User: How does this 66-residue minibinder sit on its target, Arabidopsis thaliana Cyclin-U4-1?

Target: MAELENPSVMSKLIAFLSSLLERVAESNDLTRRVATQSQRVSVFHGLSRPTITIQSYLERIFKYANCSPSCFVVAYVYLDRFTHRQPSLPINSFNVHRLLITSVMVAAKFLDDLYYNNAYYAKVGGISTKEMNFLELDFLFGLGFELNVTPNTFNAYFSYLQKEMTLLQPLSLVVVPSSRSLITFNDDEASHQKQQQQQLAV

Starting binder: SLLYELEVAYAARDKERFVDLMVEYSGFPREEMEEIYAIYEAGARARAAAGDEDGKKPRLFPGEDN

A model of the two together, with the target as the first chain:
């Protein structure tokens, strides 16, 4: 949709996703405390709770990942799929940051004609390249490599996000004539393979 | 894309092609990828038996069940 090219829409999307994830993480943090000790720790689980807020982290990713805005909707789909497929690994304050940078990186690599190597995304995410590599592996296997997001699924998730943003804030609708190119992959496979070959050594 | 080929090979249960693609994609040793494939294949069978599928509308993290 052309609406993702509107900076105001993207700013609202980032704010909503941040608020959503903050509520989910807070709820799941309480559940872990009742269990007295984490019994399942994934590679996404940091040694300590990060001091950067979810909103500031997601804003950093949006500013520096240099990916199509659609990647944030797709990353949301991936996080929804991941939590459904991995019920023993709920999103909490110790893992949400790593899950965010990982899901956006995978979305960019799958959707965008031009994307970056893991060292680039690791720098954006504030983690080592080696950690980014392991997070990618765990995330892909955790999704069962179900990476395709049909236009119907994308529109369903985006429509949900728009509805939630509208119920909390006044509606802003802007149509851009070239918006359809944001979702359509370039038929040029060479661009994809070139970017995949630019992965920097660890 | 290599990720698309990985998705197709994984869904098809084409272990040899999937592992070949994963070694190329990740750079991890083939033996390690074969071990990881076996672990996740068992988990995927268990989830598939449960019949869990991607729906047309979101299953909301907090907005509908919290």
């Amino acid at each position: 949709m052309a609406e993702l090219e509107n900076p105001s829409v993207m700013s609202k999307l980032i704010a909503f996703l941040s608020s959503l994830l903050e509520r989910v993480a807070e709820s799941n943090d309480l559940t872990r405390r009742v269990a007295t000790q984490s019994q399942r720790v994934s590679v996404f689980h940091g040694l300590s709770r990060p001091t950067i807020t979810i909103q500031s982290y997601l804003e950093r990713i949006f500013k520096y990942a240099n990916c199509s805005p659609s990647c944030f909707v797709v990353a949301y789909v991936y996080l929804d799929r991941f939590t459904h497929r991995q019920p023993s690994l709920p999103i909490n304050s110790f893992n949400v940051h790593r899950l965010l940078i990982t899901s956006v990186m995978v979305a960019a690599k799958f959707l965008d004609d031009l994307y970056y190597n893991n060292a680039y995304y690791a720098k954006v995410g504030g983690i080592s390249t080696k950690e980014m590599n392991f997070l990618e592996l765990d995330f892909l296997f955790g999704l069962g490599f179900e990476l395709n997001v049909t236009p119907n699924t994308f529109n369903a998730y985006f429509s949900y996000l728009q509805k939630e943003m509208t119920l909390l804030q006044p509606l802003s609708l802007v149509v851009v004539p070239s918006s359809r190119s944001l979702i359509t992959f370039n038929d040029d496979e060479a661009s994809h393979q070139k970017q995949q070959q630019q992965q920097l050594a660890v | 894309s290599l990720l698309y080929e990985l998705e197709v090979a994984y869904a098809a249960r084409d272990k040899e092609r999937f592992v070949d693609l994963m070694v190329e994609y990740s750079g991890f040793p083939r033996e390690e990828m074969e071990e990881i494939y076996a672990i996740y294949e068992a988990g995927a069978r268990a989830r598939a038996a449960a019949g869990d599928e991607d729906g047309k509308k979101p299953r909301l993290f907090p907005g509908e069940d919290n």

Model: Binder residues L6, Y10, F18, M22 and I36 gather around the target's F141 and F145, while L3 nestles among target K109, F110, L140 and L147. Binder Y25 and Y40 hydrogen-bond to target E136 and D138 respectively, and a late loop reaches target H84 and Y160. All structures and binding effects here are predictions from modelled interfaces, not measurements.

User: With that as the baseline, which way would binding move if the binder acquires L60V?

Model: Probably nowhere. Leucine rests against target Y160, whereas valine meets target T83 and I91 in a shifted pose. Binder E53 gains a salt bridge to target R85, but R59 lets go of target H84, perhaps an even trade. The baseline stands.

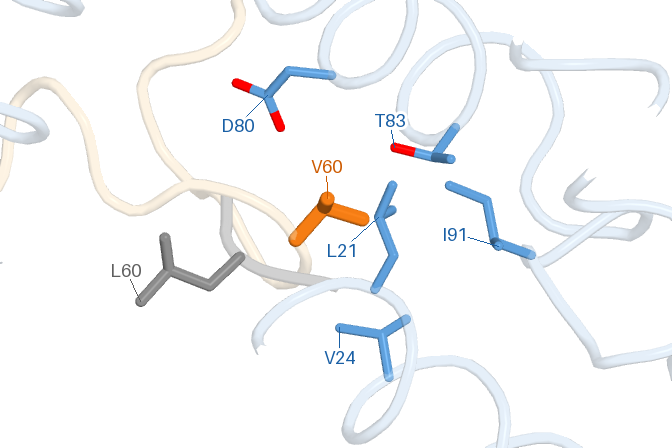
L60V, with the old side chain gray, the new one orange, and target residues including T83 and I91 blue. These views use one predicted model apiece and draw its polar contacts as dashes; the description keeps to bonds found in a majority of the models.

User: Is L3Y likely to hurt the interaction?

Model: Yes, it likely hurts badly. Tyrosine keeps leucine's neighbours and adds target V106 and a hydrogen bond to E136. However, the pose shifts and binder E7 loses target E146 and L147, suggesting the ring is too bulky here. L3 stays.

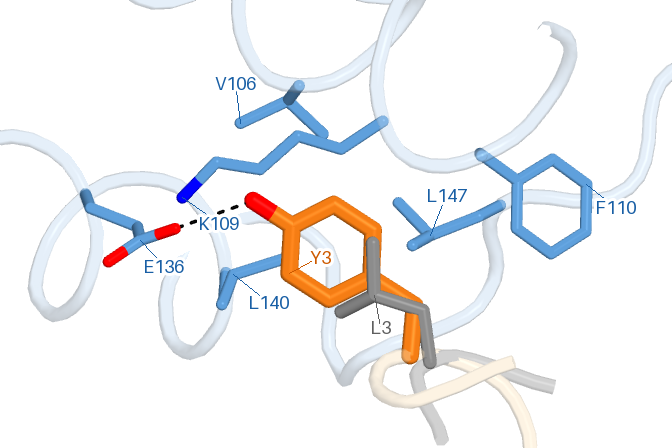
L3Y among target V106, K109, F110, E136, L140 and L147.

User: Describe the binding consequence of Y25R.

Model: Decline, predicted to be large. Tyrosine lies against target E136 and hydrogen-bonds to it. Arginine might seem a natural partner for that acid, but it cannot be placed reliably, so the cause is uncertain. Y25 stays.

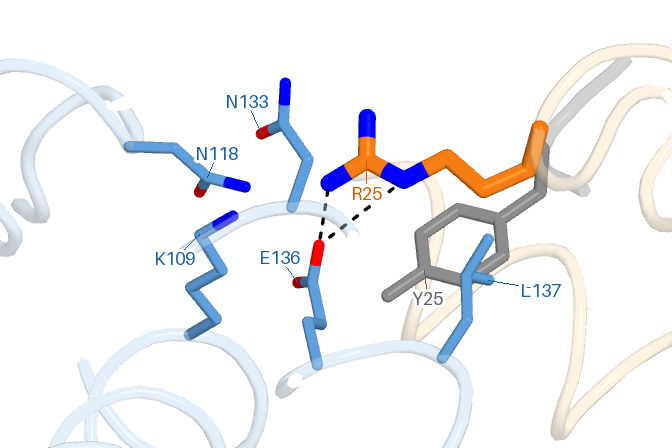
Y25R, overlaid near target K109, E136 and L137.

User: Would the D54E variant outcompete the baseline?

Model: Plausibly not; they are predicted to be evenly matched. Aspartate has no stable partner, while the longer glutamate reaches target H84 and R85. The pose shifts and binder R59 loses its hydrogen bond to H84, which may cancel the gain. The mutation is dropped.

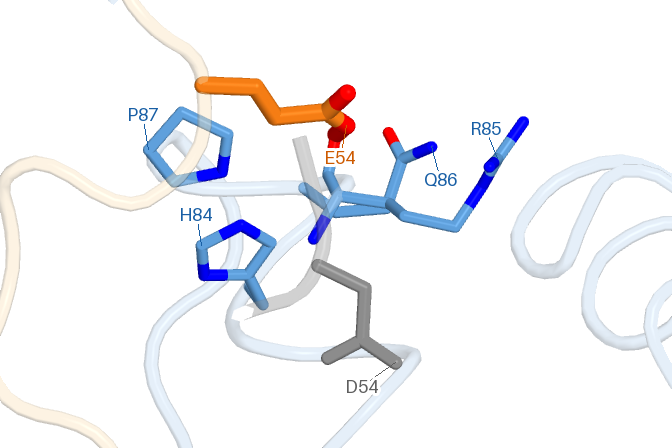
D54E, overlaid beside target H84, R85, Q86 and P87.

User: Determine whether binding rises after L6D, P58I and F61K together.

Model: No, predicted binding falls sharply, so the baseline holds. Beforehand, L6 leans on target F145, F61 grazes target Y76 and D80, and P58 has no lasting contact. None of the replacements can be positioned with confidence. Putting charges at hydrophobic positions may be costly, but no single mutation can be blamed.

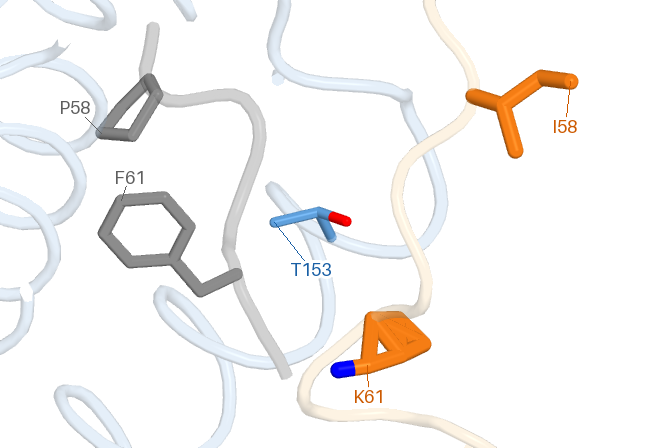
F61K and P58I, overlaid with target T153.

User: Does G43R hurt binding?

Model: No, it is predicted to help. Glycine in the third helix offers the target nothing, whereas arginine forms a salt bridge with target D138, a likely source of the gain. The pose adjusts, and binder R47 hydrogen-bonds to target Q86. G43R joins the baseline.

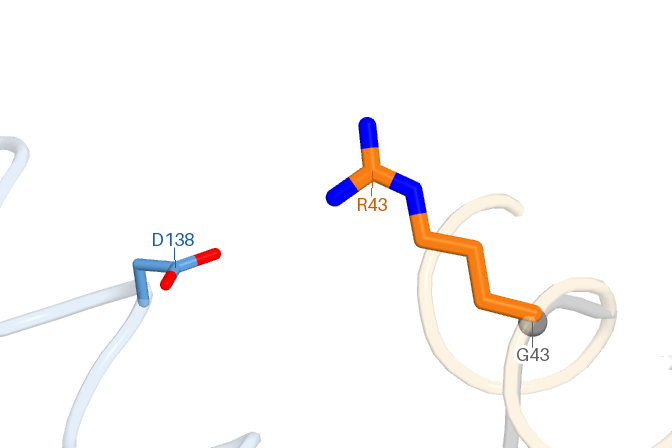
G43R, overlaid beside target D138.

User: If this new baseline acquires L3Y, which way would binding move?

Model: Far downward, most likely. Tyrosine again adds target V106 and E136 to leucine's contacts, while binder E7 loses its hydrogen bonds to the target backbone at L147 and N148. The repeat suggests this largely hydrophobic site prefers the smaller leucine, which stays.

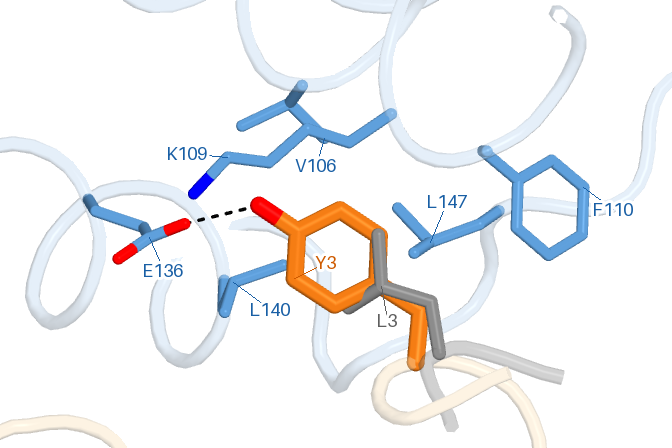
L3Y with target V106, K109, F110, E136, L140 and L147.

User: Is F61I likely to weaken the interaction?

Model: No, it probably stays the same. In this baseline, the loop's phenylalanine covers target A156, Y157 and Y160. Isoleucine keeps Y160 and picks up target Y76, so another hydrophobic side chain apparently serves. F61 is retained.

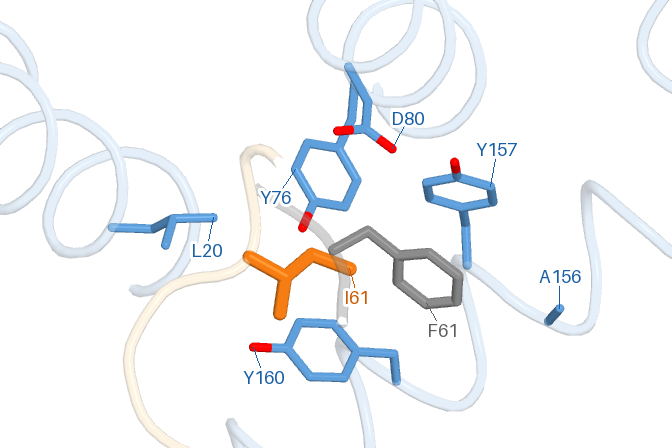
F61I near target Y76, A156, Y157 and Y160.

User: What is the binding consequence of D65Y?

Model: None, as modelled. Near the binder's end, aspartate only brushes target Y157 and tyrosine finds no steady partner, so little seems at stake. The baseline is unchanged.

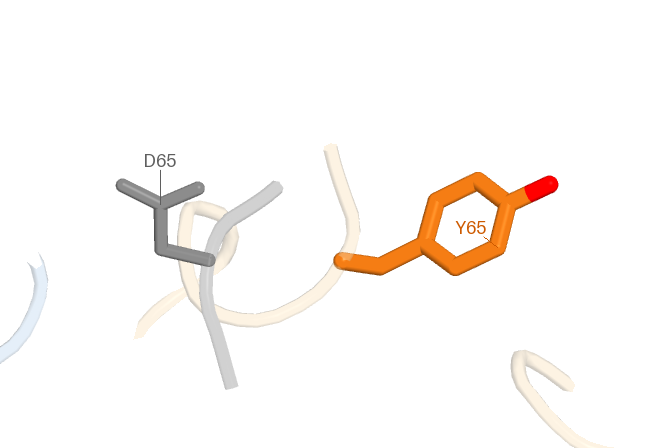
D65Y, overlaid with no target residue close enough to draw.

User: Would P58N outcompete the baseline?

Model: Yes, it is predicted to win. Proline in the fourth helix merely skims target S27 and N28. Asparagine settles against target T83 and P90 and hydrogen-bonds to the target backbone at T83, Q86 and P87. Unlike proline, it can donate hydrogen bonds, which may anchor the adjoining loop, where binder R59 and L60 now engage target D80. P58N is carried forward.

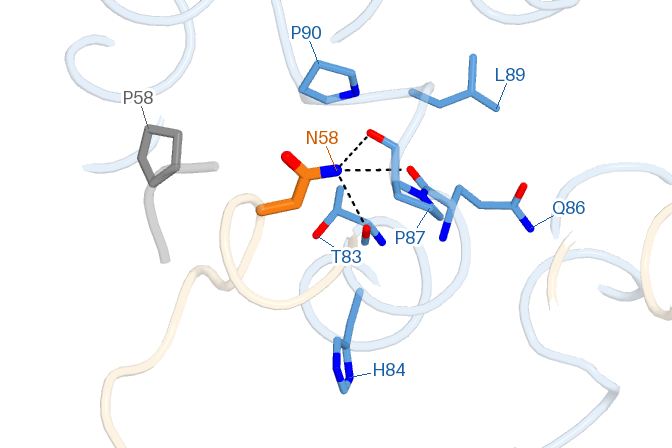
P58N, overlaid among target T83, Q86, P87 and P90.

User: Determine whether binding rises with E7A, Y40F and K56S.

Model: No, predicted binding stays flat. A7 still touches target F145 but gives up glutamate's hydrogen bonds to target L147 and N148. F40 remains against target D138 and F141, without the hydroxyl that bonds to D138. Position 56 hardly reaches target H84 either way. Those bonds seem dispensable in this combination, which is not adopted.

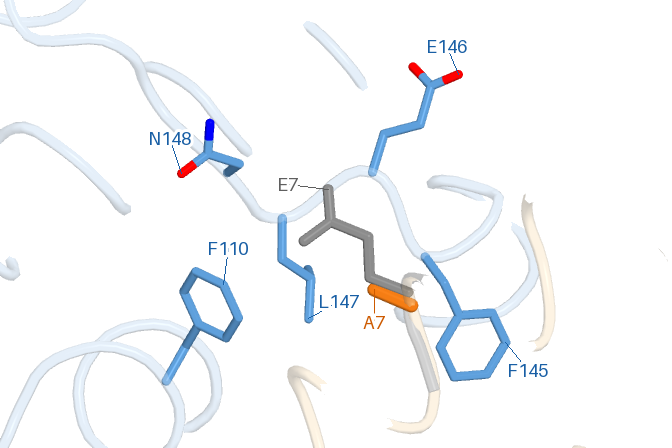
E7A beside target F145, E146, L147 and N148.

User: Do E7Y, F18G and N66Y together hurt binding?

Model: Yes, they are predicted to. Y7 trades glutamate's hydrogen bonds for packing against target F110 and N148, G18 loses phenylalanine's contact with target F141 and F145, and Y66 keeps target R81 while adding Y157. Glycine may loosen the second helix, but this round cannot separate the causes. The baseline stands.

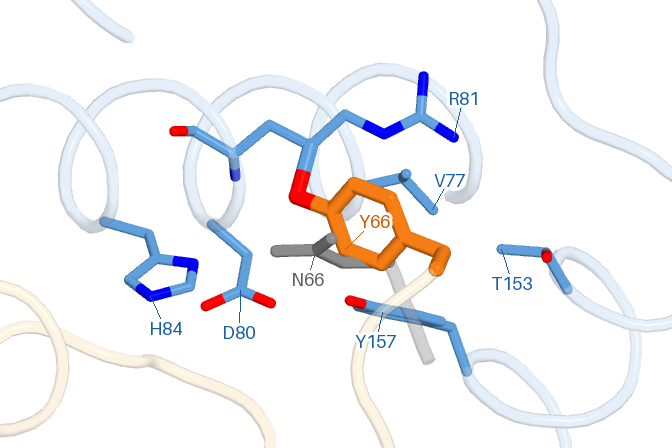
N66Y near target D80, R81 and Y157.

User: Suppose the baseline acquires L6A, E7A and M33I. Where does binding go?

Model: Slightly upward, most likely. I33 sits against target L137, which methionine only grazes. A6 leaves target F145, and A7 again forfeits glutamate's hydrogen bonds. Elsewhere, binder Y25 gains a hydrogen bond to target K109, and F28 meets target N133 and F134. Closer packing there may outweigh the losses, though no mutation earns individual credit. All three enter the baseline.

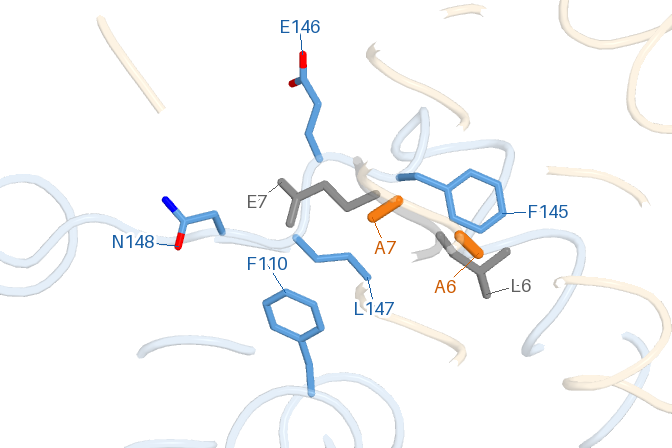
E7A and L6A near target F110, F145 and L147.

User: Are G55L, K56N and L60Y likely to hurt the interaction?

Model: Yes, they likely do. L60 fits among target V24, L79, D80 and I91, its backbone bonding to target Y76 and D80. In a shifted pose, tyrosine keeps only V24 of these and turns to target S27 and N28, perhaps for lack of room. L55 touches target P87 more fully than glycine, and position 56 stays marginal. The cause is not isolated, and none is kept.

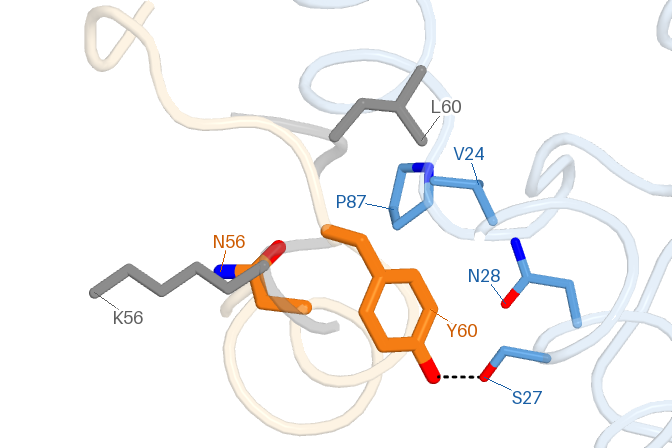
L60Y and K56N, overlaid with target V24, S27, N28 and P87.

User: Would F18A outcompete the baseline?

Model: Plausibly not; the predictions put them level. Alanine loses the ring's contacts with target F141 and F145, but binder M22 moves onto F141, and binder A6 and A7 onto F145, possibly compensating. The ring therefore looks optional here, though the baseline keeps it.

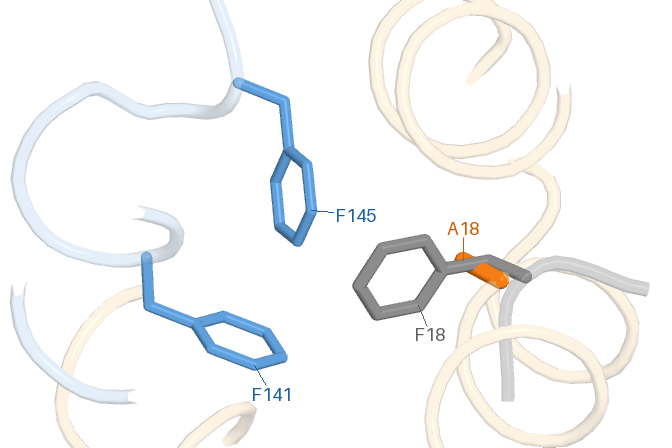
F18A beside target F141 and F145.

User: Which design ranks highest overall?

Model: The one carrying L6A, E7A, M33I, G43R and P58N, predicted to bind far better than the start, with a confidently modelled interface.

Its sequence: SLLYEAAVAYAARDKERFVDLMVEYSGFPREEIEEIYAIYEARARARAAAGDEDGKKNRLFPGEDN

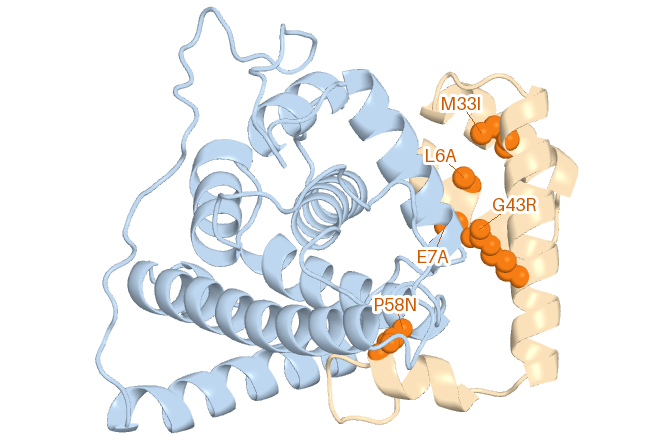
The final complex, with the target pale blue, the binder pale orange, and side chains that differ from the start as orange spheres.

User: What does this target want from a binder?

Model: The predictions favor hydrophobic cover over target L137, F141 and F145, supplied by binder residues such as Y10, M22, F28, I33 and I36. They also favor leucine at binder position 3, against target F110 and L140, and tyrosine at 25, bonding to target K109 and E136.

Asparagine at binder position 58 suits the target backbone around T83 to P87, followed by a moderately sized aliphatic residue at 60 and a hydrophobic one at 61. Arginine is preferred over glycine at 43, although its salt bridge to target D138 does not persist in the final model.

Binder positions 7, 18 and 65 appear more forgiving. The predictions argue most clearly against tyrosine at 3 and arginine at 25. Charges at 6 and 61, glycine at 18 and tyrosine at 60 are also suspect, though each appears only alongside other mutations.